# Mutating an antibody Fv against a fatty acid-binding protein 12-like target

Target, fatty acid-binding protein 12-like from Ptychodera flava: MSNLVGKWKGDHSENMENFLKAIGVGDAAKKVAESDNVSVEISVSGDGTWTIDTVGGIVKKNKIIFKPGVPFEDVRPGSKTEKIVVTLEDDKLITKPVDNPDGASSVWQVVDGHAILAVTKGDVTAKRIFNKV

Starting antibody Fv: VH: DVQLQESGPSLVKPSQTLSLTCSVTGDSIGQIGWSWIRKFPGNRLEYMGYVDYKGRKAYNPSLKSRISITRDTSKNQYYLDLNSVTTEDTATYYCANYGLAYWGQGTLVTVSA VL: DIVLTQSPATLSVTPGNSVSLSCRASQSVEDKLHWYQQKSHESPRLLIKYANKLDSGIPSRFSGSGSGTDFTLSINSVETEDFGMYFCQQDEEDIDTFGGGTKLEIK

Folding the sequences together gives this model.
């Protein structure tokens, strides 16, 4: 079973200001996104459907539901509606835009008992580090 | 700097619809959620509802049949419509971001015959 | 609905003294409790977020404490510009609620 499954609470972030600049968000979004008070629940149902349920940060509440490898439409911070796909490789959830190779990508993984969300736009990568609840 | 400014009528008659606009500068409204709050005479604050960055809405149940919050990201504005007002809807109306860190100046709306 | 009860309703203080304002939630809001100041003819101003985190630009004489259901805003050595209304607010649920406020006035 994936080590990502569970409840996670944000602890701190690295380089988030530069990433937010790279995706073009404004000052109100930056102030909210720089807050470490974010909670995430990652779960998988019996049919292989994943849910990532986020509370706090820019989104206040946001839930995405997907099957690995199956594209779906979403609206992400700093963006319009776009088609994305999430794949599962080596216990990592990798999110990439389908039709926009220059779009932001992300990786969820567990390192030393911490969940790490790495987000990348161009050559700028930021991380948010989470503790297990 | 993010700035918010409410605009709309200062006087509305009972049974009419109260319509307000929040104009946002210094930030794109498509990036985060935005709220409406009102302050009644006597200093009671009421959270009315929000529209989030995906355009999804949530409304205070006490207002749910009467309230609509919409947005126009091309104009960088979001809106409040409150139907069937009564004198009890007299209040100062504020727009704010969803985290309530940035507020407009507020606009007093009086509901009176 | 989560009800926030603030006490006292009015607090009279001589400048230079310290005060504490109480906010009690009807059910746990964890740390999702925030404090605002509103002076006459002004918009609310965020002071404390997440129970105890001072917002940028807020003087260090303000502090917050508590979790779950019981929260306190403290003002060490009240200054004349501190008089006005103080509100607590929770965002544990989709629809935020505010406390009824505490009026801080000169004794």
């Amino acid at each position: 079973m994936s080590n990502l499954v569970g409840k996670w609470k944000g602890d701190h972030s690295e380089n988030m200001e530069n990433f937010l600049k790279a995706i073009g968000v404004g000052d109100a979004a930056k102030k909210v996104a720089e807050s470490d008070n974010v909670s995430v629940e990652i779960s998988v149902s019996g049919d292989g459907t994943w849910t990532i349920d986020t509370v706090g940060g820019i989104v206040k509440k946001n839930k995405i539901i997907f099957k690995p490898g199956v594209p779906f439409e979403d609206v992400r911070p700093g963006s319009k509606t776009e088609k994305i796909v999430v794949t599962l490789e080596d216990d990592k959830l990798i999110t990439k835009p389908v039709d926009n190779p220059d779009g932001a990508s992300s990786v969820w993984q567990v390192v030393d008992g911490h969940a790490i969300l790495a987000v990348t736009k161009g050559d700028v990568t930021a991380k948010r580090i989470f503790n297990k609840v | 700097d993010v700035q918010l400014q409410e605009s709309g009528p200062s006087l509305v008659k009972p049974s009419q619809t109260l319509s307000l606009t929040c104009s946002v500068t210094g930030d794109s409204i498509g990036q985060i959620g935005w709220s409406w709050i009102r302050k009644f005479p006597g200093n009671r604050l009421e959270y009315m509802g929000y529209v989030d960055y995906k355009g999804r809405k949530a409304y205070n149940p006490s207002l749910k049949s009467r309230i609509s919050i919409t947005r126009d990201t091309s104009k960088n504005q979001y809106y409040l419509d409150l139907n069937s007002v009564t004198t009890e809807d007299t209040a100062t109306y504020y727009c704010a971001n969803y985290g309530l860190a940035y507020w407009g100046q507020g606009t007093l709306v009086t509901v009176s015959a | 609905d989560i009800v926030l009860t603030q006490s006292p309703a009015t607090l009279s203080v001589t400048p230079g003294n310290s005060v504490s304002l109480s906010c009690r939630a009807s059910q746990s809001v964890e740390d999702k409790l925030h404090w605002y100041q509103q002076k006459s003819h002004e918009s609310p101003r965020l002071l404390i977020k997440y129970a105890n985190k001072l917002d940028s630009g807020i003087p260090s004489r303000f502090s917050g404490s508590g979790s779950g259901t019981d929260f306190t805003l403290s003002i060490n050595s009240v200054e004349t510009e501190d008089f006005g209304m103080y509100f607590c607010q929770q965002d544990e649920e989709d629809i935020d609620t505010f406390g009824g406020g505490t009026k801080l006035e000169i004794k």

The site spanned a helical segment of the target around Ala28 and Lys31, the strands and loop from Val55 to Asn62, and the turn around Pro77. All structures were computed, and every statement about binding is a prediction from those models rather than a measurement. Residues are numbered sequentially along each chain, not by an antibody scheme. Each step was made from, and compared with, the best design so far, called the template.

## 1. Heavy Gln31His

Heavy Gln31His was predicted to strengthen binding greatly and became the template. In CDR-H1, the glutamine had hydrogen-bonded to the backbone of target Gly24 and Gly26, whereas histidine kept only the contact with Val25. However, neighboring heavy Gly30 gained backbone hydrogen bonds to target Gly78 and Ser79, while heavy Tyr53 left target Val75. The ring may have helped by seating CDR-H1 against the Gly78 turn.

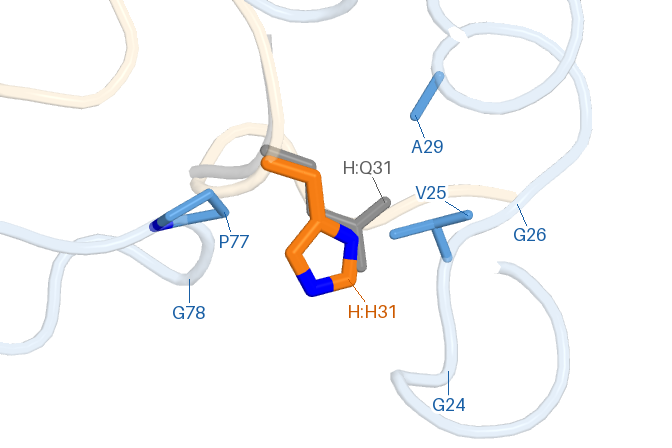
Heavy Gln31His near target Gly24, Val25 and Gly26, with the old side chain gray, the new one orange and target residues blue. Each close-up shows one of several predicted models, with close polar atoms joined by dashes; the text follows the consensus of the predictions, so the two can differ.

## 2. Heavy Arg56Trp + Tyr98Glu + light Asp31Trp + Lys53Asn

Heavy Arg56Trp + Tyr98Glu + light Asp31Trp + Lys53Asn was predicted to weaken binding sharply. The variant could not be placed reliably on the target. In the template, heavy Arg56 bonded to the target Lys61 backbone, heavy Tyr98 lay against Val32, Val59 and Lys60, and light Asp31 bonded to Asn37. Light Lys53 had no consistent contact. Putting a charge in the largely nonpolar surroundings of heavy Tyr98 was plausibly costly, but no mutation was tested alone.

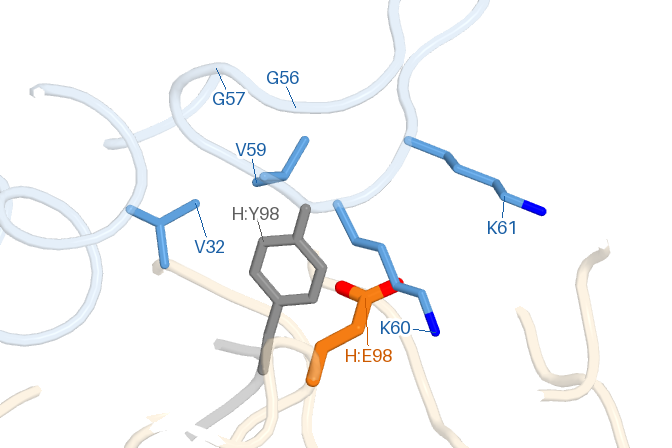
Heavy Tyr98Glu with target Val32, Val59 and Lys60.

## 3. Heavy Asp27Thr

A large weakening of binding was predicted for heavy Asp27Thr, and no dependable complex emerged. The CDR-H1 aspartate had hydrogen-bonded to the backbone of target Gly26, Ala28 and Ala29, at the start of a helix. Exposed backbone amides at such a site favor a negative charge, which the neutral, branched threonine could not supply.

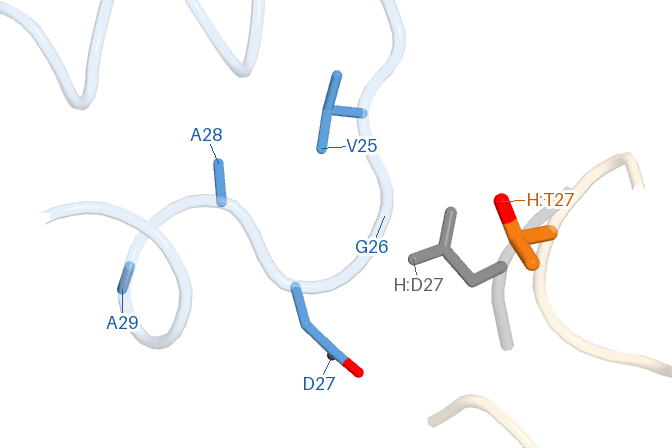
Heavy Asp27Thr beside target Gly26, Ala28 and Ala29.

## 4. Heavy His31Leu

Heavy His31Leu was predicted to make binding much weaker. Leucine kept the contact with target Val25 and added Gly78, but heavy Gly30 and Tyr53 lost their hydrogen bonds to target Ser79. Hydrophobicity alone was evidently insufficient, and a branched side chain may have supported the loop less well than a flat ring.

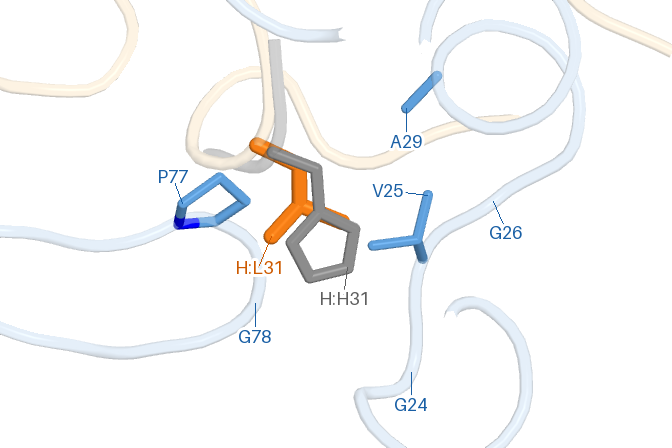
Heavy His31Leu with target Val25, Pro77 and Gly78.

## 5. Heavy Tyr102Phe + light Tyr50Thr + Glu93His + Asp94Tyr

Together, heavy Tyr102Phe + light Tyr50Thr + Glu93His + Asp94Tyr were predicted to weaken binding severely, leaving the binding orientation uncertain. Heavy Tyr102 had rested on target Asp27, Ala28 and Lys31, and light Tyr50 on Asn37. Light Glu93 and Asp94 had only grazed target Lys60, with Asp94 also near Lys61. Removing acids near these lysines may have hurt, as may shrinking light Tyr50, but the effects could not be separated.

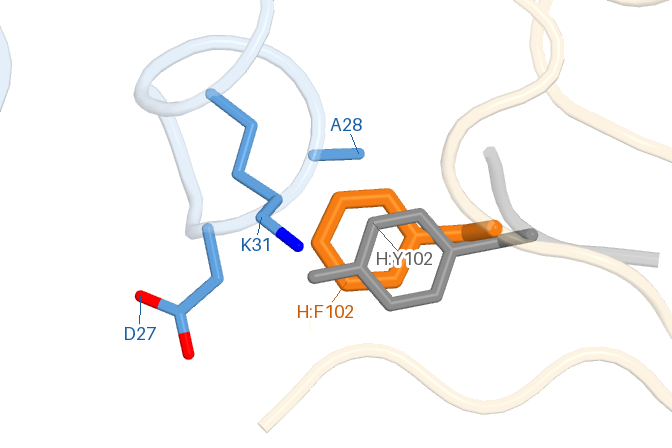
Heavy Tyr102Phe next to target Asp27, Ala28 and Lys31.

## 6. Heavy Gly30Leu + His31Gly + Tyr50Val + Tyr53Ala

For heavy Gly30Leu + His31Gly + Tyr50Val + Tyr53Ala, the prediction was far weaker binding, with no trustworthy placement. The set altered the residue whose backbone held target Gly78 and Ser79. It also removed rings that had met target Val25 (heavy His31), Lys60 (heavy Tyr50), and Val59, Arg76 and Pro77 (heavy Tyr53). Losing so much aromatic surface was a likely cause, although no single mutation could be blamed.

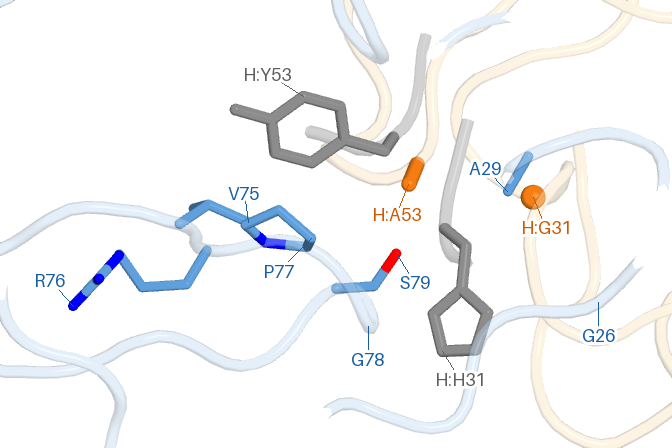
Heavy Tyr53Ala and His31Gly, laid onto the template's pose, near target Gly26, Arg76 and Pro77.

## 7. Light Asp96Gly

Light Asp96Gly was predicted to weaken binding substantially. The CDR-L3 aspartate had formed a salt bridge with target Lys60, and glycine made no lasting contact. Across the interface, heavy Gly30 lost its bond to target Gly78, and heavy Asp27 its bond to Ala29. Target Lys60 lay against heavy Tyr50 and Tyr98, and such a partly enclosed charge probably needed an acidic partner.

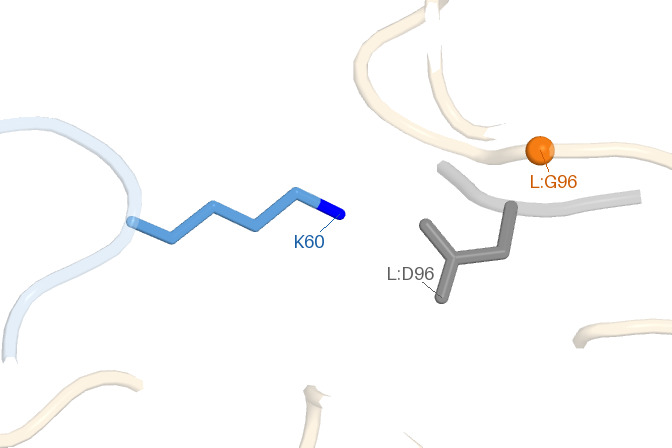
Light Asp96Gly and target Lys60.

## 8. Heavy His31Thr + Tyr53Trp + Tyr102Asp + light Glu93Arg

Binding was predicted to weaken markedly with heavy His31Thr + Tyr53Trp + Tyr102Asp + light Glu93Arg. No reliable complex was obtained, so explanations rested on the old contacts. The set removed the ring beside target Val25, enlarged the one against Pro77, swapped the one on Ala28 for an acid near target Asp27, and put a positive charge near Lys60. Any of these could have contributed.

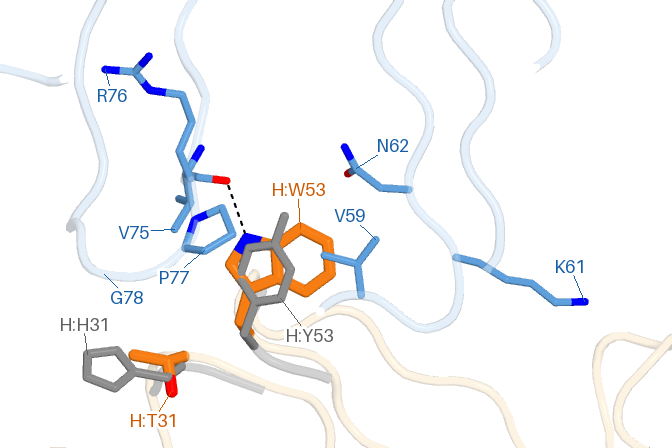
Heavy Tyr53Trp and His31Thr with target Val59, Arg76 and Pro77.

## 9. Heavy His31Tyr + light Lys32Phe + Asp91Ser + Glu92Trp

Heavy His31Tyr + light Lys32Phe + Asp91Ser + Glu92Trp was predicted to strengthen binding, and the whole set was carried forward as the template. Heavy Tyr31 extended the histidine's contact with target Val25 to Gly24, Pro77 and Gly78. Light Phe32 settled on target Val55, which the lysine had only brushed, and light Trp92 covered Ser39 and Val55, where the glutamate had made no regular contact. Light Ser91, like the aspartate, remained marginal to target Lys60. Aromatic coverage of both patches plausibly explained the gain, but individual contributions were unresolved.

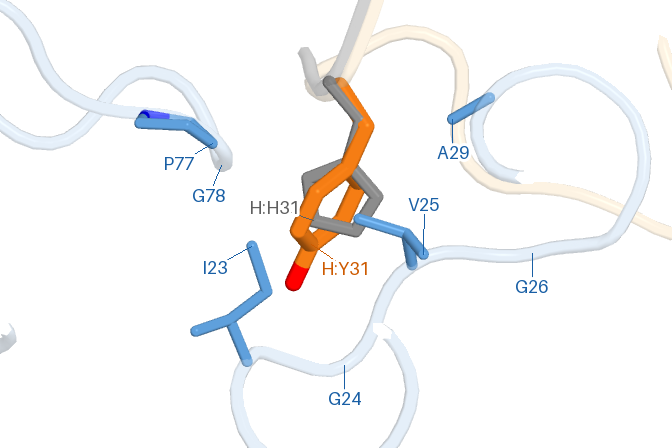
Heavy His31Tyr among target Gly24, Val25, Pro77 and Gly78.

## 10. Heavy Gly30Leu

On its own, heavy Gly30Leu was predicted to strengthen binding, and it joined the template. Leucine preserved the glycine's backbone hydrogen bonds to target Gly78 and Ser79 and laid a side chain over the same residues, perhaps shielding those bonds from water. Heavy Ile32 also gained contact with target Val32. The same mutation had appeared in step 6, suggesting that the loss there arose from its companions or the different template.

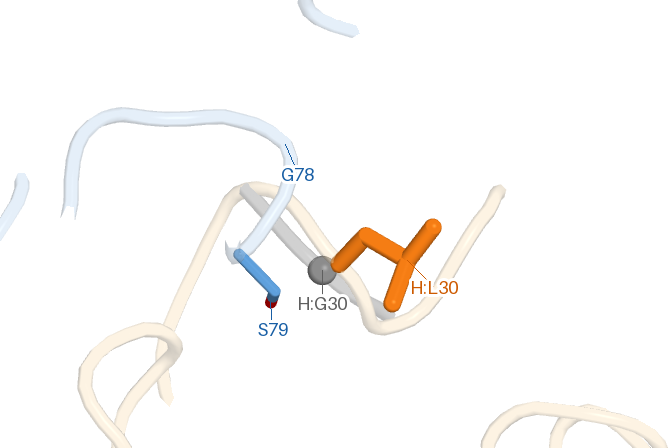
Heavy Gly30Leu beside target Gly78 and Ser79.

## 11. Heavy Asp27Val + Tyr50Pro + Tyr98Phe + Gly99Val

Weaker binding was predicted for heavy Asp27Val + Tyr50Pro + Tyr98Phe + Gly99Val. Heavy Val27 touched target Ala28 without the aspartate's hydrogen bonds, and heavy Pro50 lost contact with Lys60. In CDR-H3, Phe98 kept neither the tyrosine's packing nor its bond to the target Gly57 backbone. Heavy Val99 reached target Ser35 and Ile58, which the glycine had not, but this apparently failed to offset the combined losses.

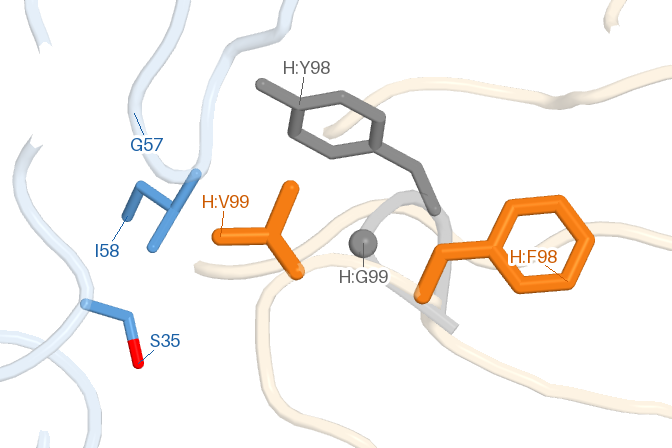
Heavy Tyr98Phe and Gly99Val near target Ser35, Gly57 and Ile58, with the old binder laid onto the new pose.

## 12. Heavy Lys54Gly

Heavy Lys54Gly was predicted to weaken binding. The CDR-H2 lysine had formed a salt bridge with target Asp74, bonded to the Val75 backbone and lain along Val59 and Val75. Glycine merely skimmed target Val75 and Ser79. Although heavy Tyr53 picked up contacts with Val75, the site appeared to favor lysine's combination of a nonpolar stem and a charged tip.

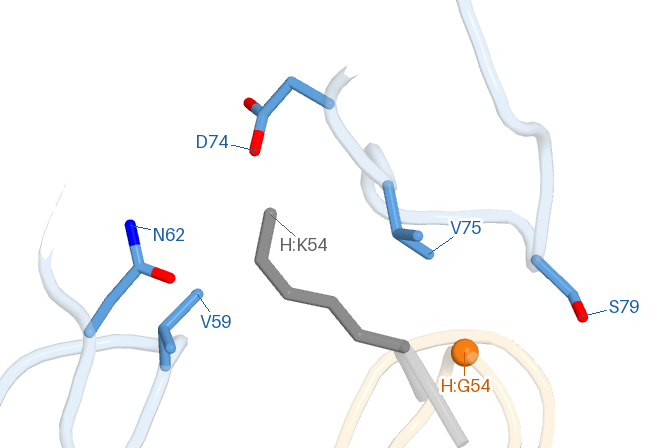
Heavy Lys54Gly with target Val59, Asp74 and Val75.

## 13. Heavy Asp27Leu

With heavy Asp27Leu, binding was predicted to weaken. Leucine exchanged the hydrogen bonds to the backbone of target Asp27 and Ala28 for nonpolar contact with Val25 and Ala28. Heavy Tyr31 gained bonds to target Ile23 and Gly24, but heavy Leu30 lost its hold on Ser79. As with threonine, a neutral side chain seemed a poor match for the start of the helix.

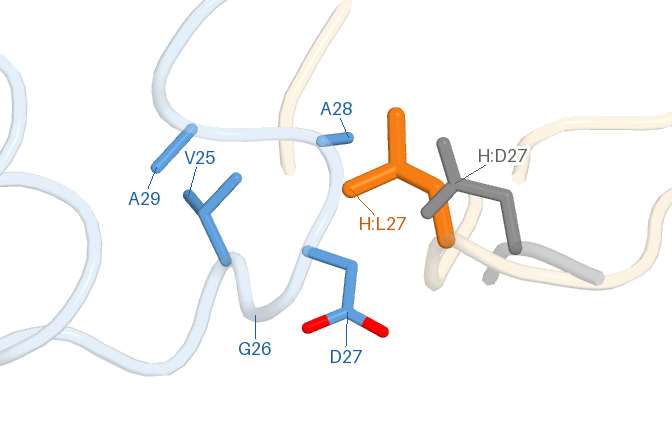
Heavy Asp27Leu near target Val25, Asp27 and Ala28.

## 14. Heavy Leu30Gly + Tyr31Gln + light Phe32Lys + Ser91Asp

Heavy Leu30Gly + Tyr31Gln + light Phe32Lys + Ser91Asp, all reversions to starting residues, was predicted to weaken binding greatly. Heavy Gln31 regained its bonds to target Gly24 and Gly26, while heavy Gly30 disengaged from Gly78 and Ser79. Light Lys32 bonded to target Asn37 and Ser39, but gave up the phenylalanine's contact with Val55 and sat near the like-charged target Lys9. Light Asp91 stayed peripheral. The retained light Trp92 was therefore not enough to sustain the predicted gains.

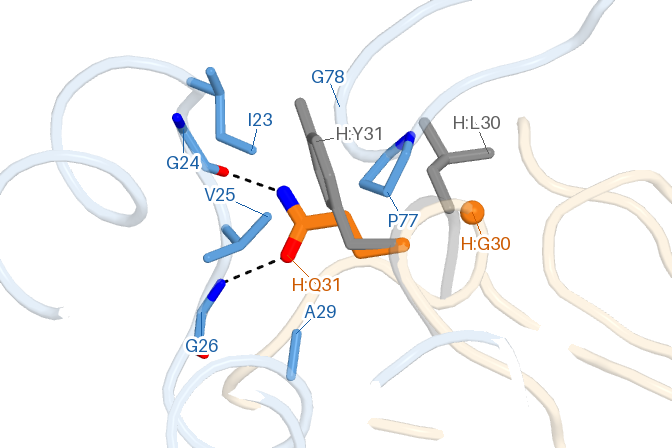
Heavy Tyr31Gln and Leu30Gly with target Gly24, Gly26 and Gly78.

## 15. Heavy Asp27Glu

Heavy Asp27Glu was predicted to leave binding essentially unchanged, and the template kept aspartate. Glutamate maintained the hydrogen bonds to the backbone of target Asp27 and Ala28 and also reached Ala29. Set beside the threonine and leucine results, this suggested that the carboxylate mattered more than side-chain length.

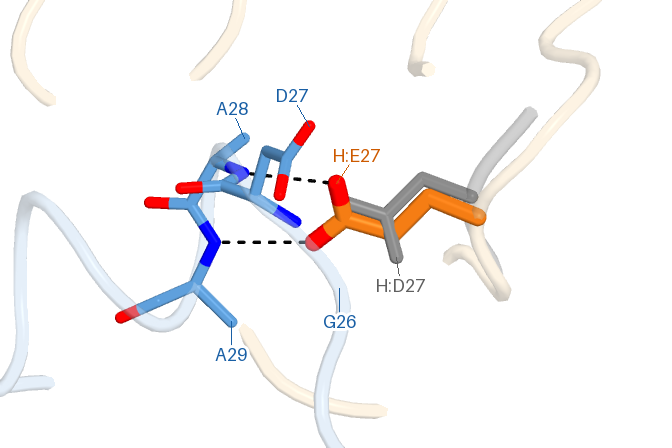
Heavy Asp27Glu beside target Asp27, Ala28 and Ala29.

## 16. Heavy Asp52Tyr

The prediction for heavy Asp52Tyr was much weaker binding. The CDR-H2 aspartate had scarcely reached target Val59, whereas tyrosine pressed against Val59 and Val75. At the same time, heavy Leu30 lost its backbone-to-backbone bonds with target Gly78 and Ser79. The added bulk probably displaced that turn from CDR-H1, costing more than the new contacts returned.

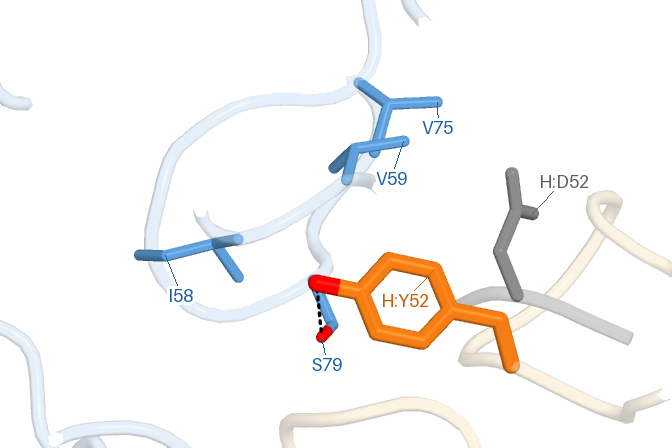
Heavy Asp52Tyr with target Val59, Val75 and Ser79.

## 17. Heavy Tyr31Trp

Heavy Tyr31Trp was predicted to weaken binding. Tryptophan retained the tyrosine's contacts and added target Ile23 and Ala29, but heavy Lys54 lost contact with target Val59 and its bond to Val75, and heavy Tyr98 left Ile58. Given the other residues tried here, the position appeared to suit a flat ring of moderate size, with the indole large enough to disturb neighboring loops.

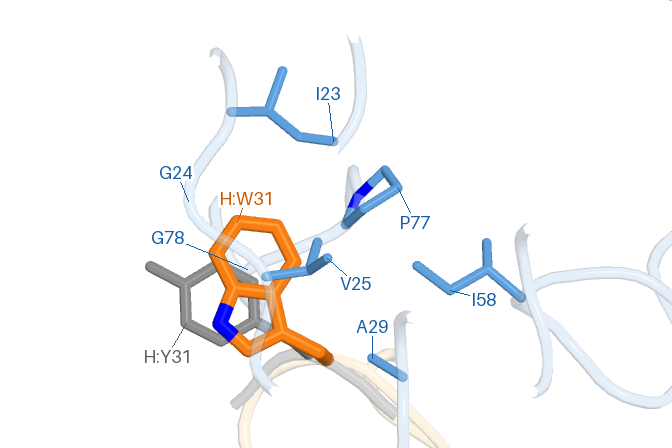
Heavy Tyr31Trp among target Ile23, Val25, Ala29 and Pro77.

## Final design and target preferences

The best design was the template from step 10, carrying heavy Gly30Leu + Gln31Tyr + light Lys32Phe + Asp91Ser + Glu92Trp. It was predicted to bind far more strongly than the starting Fv, and its interface was modeled with confidence.

Final sequence: VH: DVQLQESGPSLVKPSQTLSLTCSVTGDSILYIGWSWIRKFPGNRLEYMGYVDYKGRKAYNPSLKSRISITRDTSKNQYYLDLNSVTTEDTATYYCANYGLAYWGQGTLVTVSA VL: DIVLTQSPATLSVTPGNSVSLSCRASQSVEDFLHWYQQKSHESPRLLIKYANKLDSGIPSRFSGSGSGTDFTLSINSVETEDFGMYFCQQSWEDIDTFGGGTKLEIK

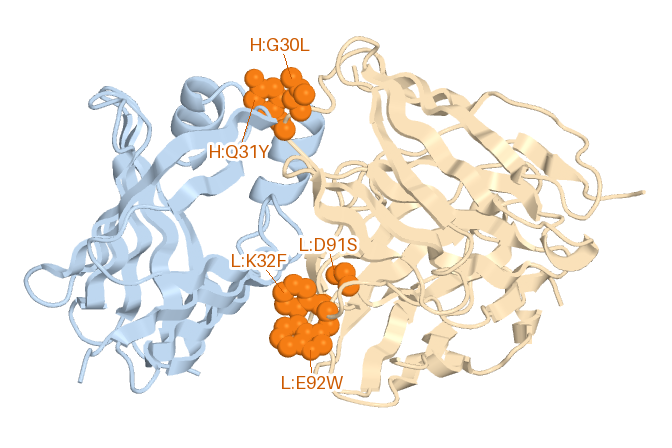
The final complex, with the target pale blue, the binder pale orange and side chains that differ from the start as orange spheres.

The predictions favored a CDR-H1 seated against target Gly78 and Ser79, with leucine at heavy 30 preserving the backbone bonds and a moderate ring at heavy 31, tyrosine in the best design. They also favored a carboxylate at heavy 27 for the start of the target helix, an acid at light 96 for target Lys60, and lysine at heavy 54 for target Asp74. Aromatics at light 32 and 92 covered target Val55, although their benefit was seen only in combination. Heavy Tyr50, Tyr53, Tyr98 and Tyr102 supplied further packing and were replaced only within sets predicted to bind more weakly.

The predictions disfavored neutral residues at heavy 27, glutamine, leucine or tryptophan at heavy 31, tyrosine at heavy 52, and removal of either the target Lys60 or Asp74 salt bridge. Added nonpolar contact was generally favored only when the existing backbone bonds and charge pairs at these anchors survived.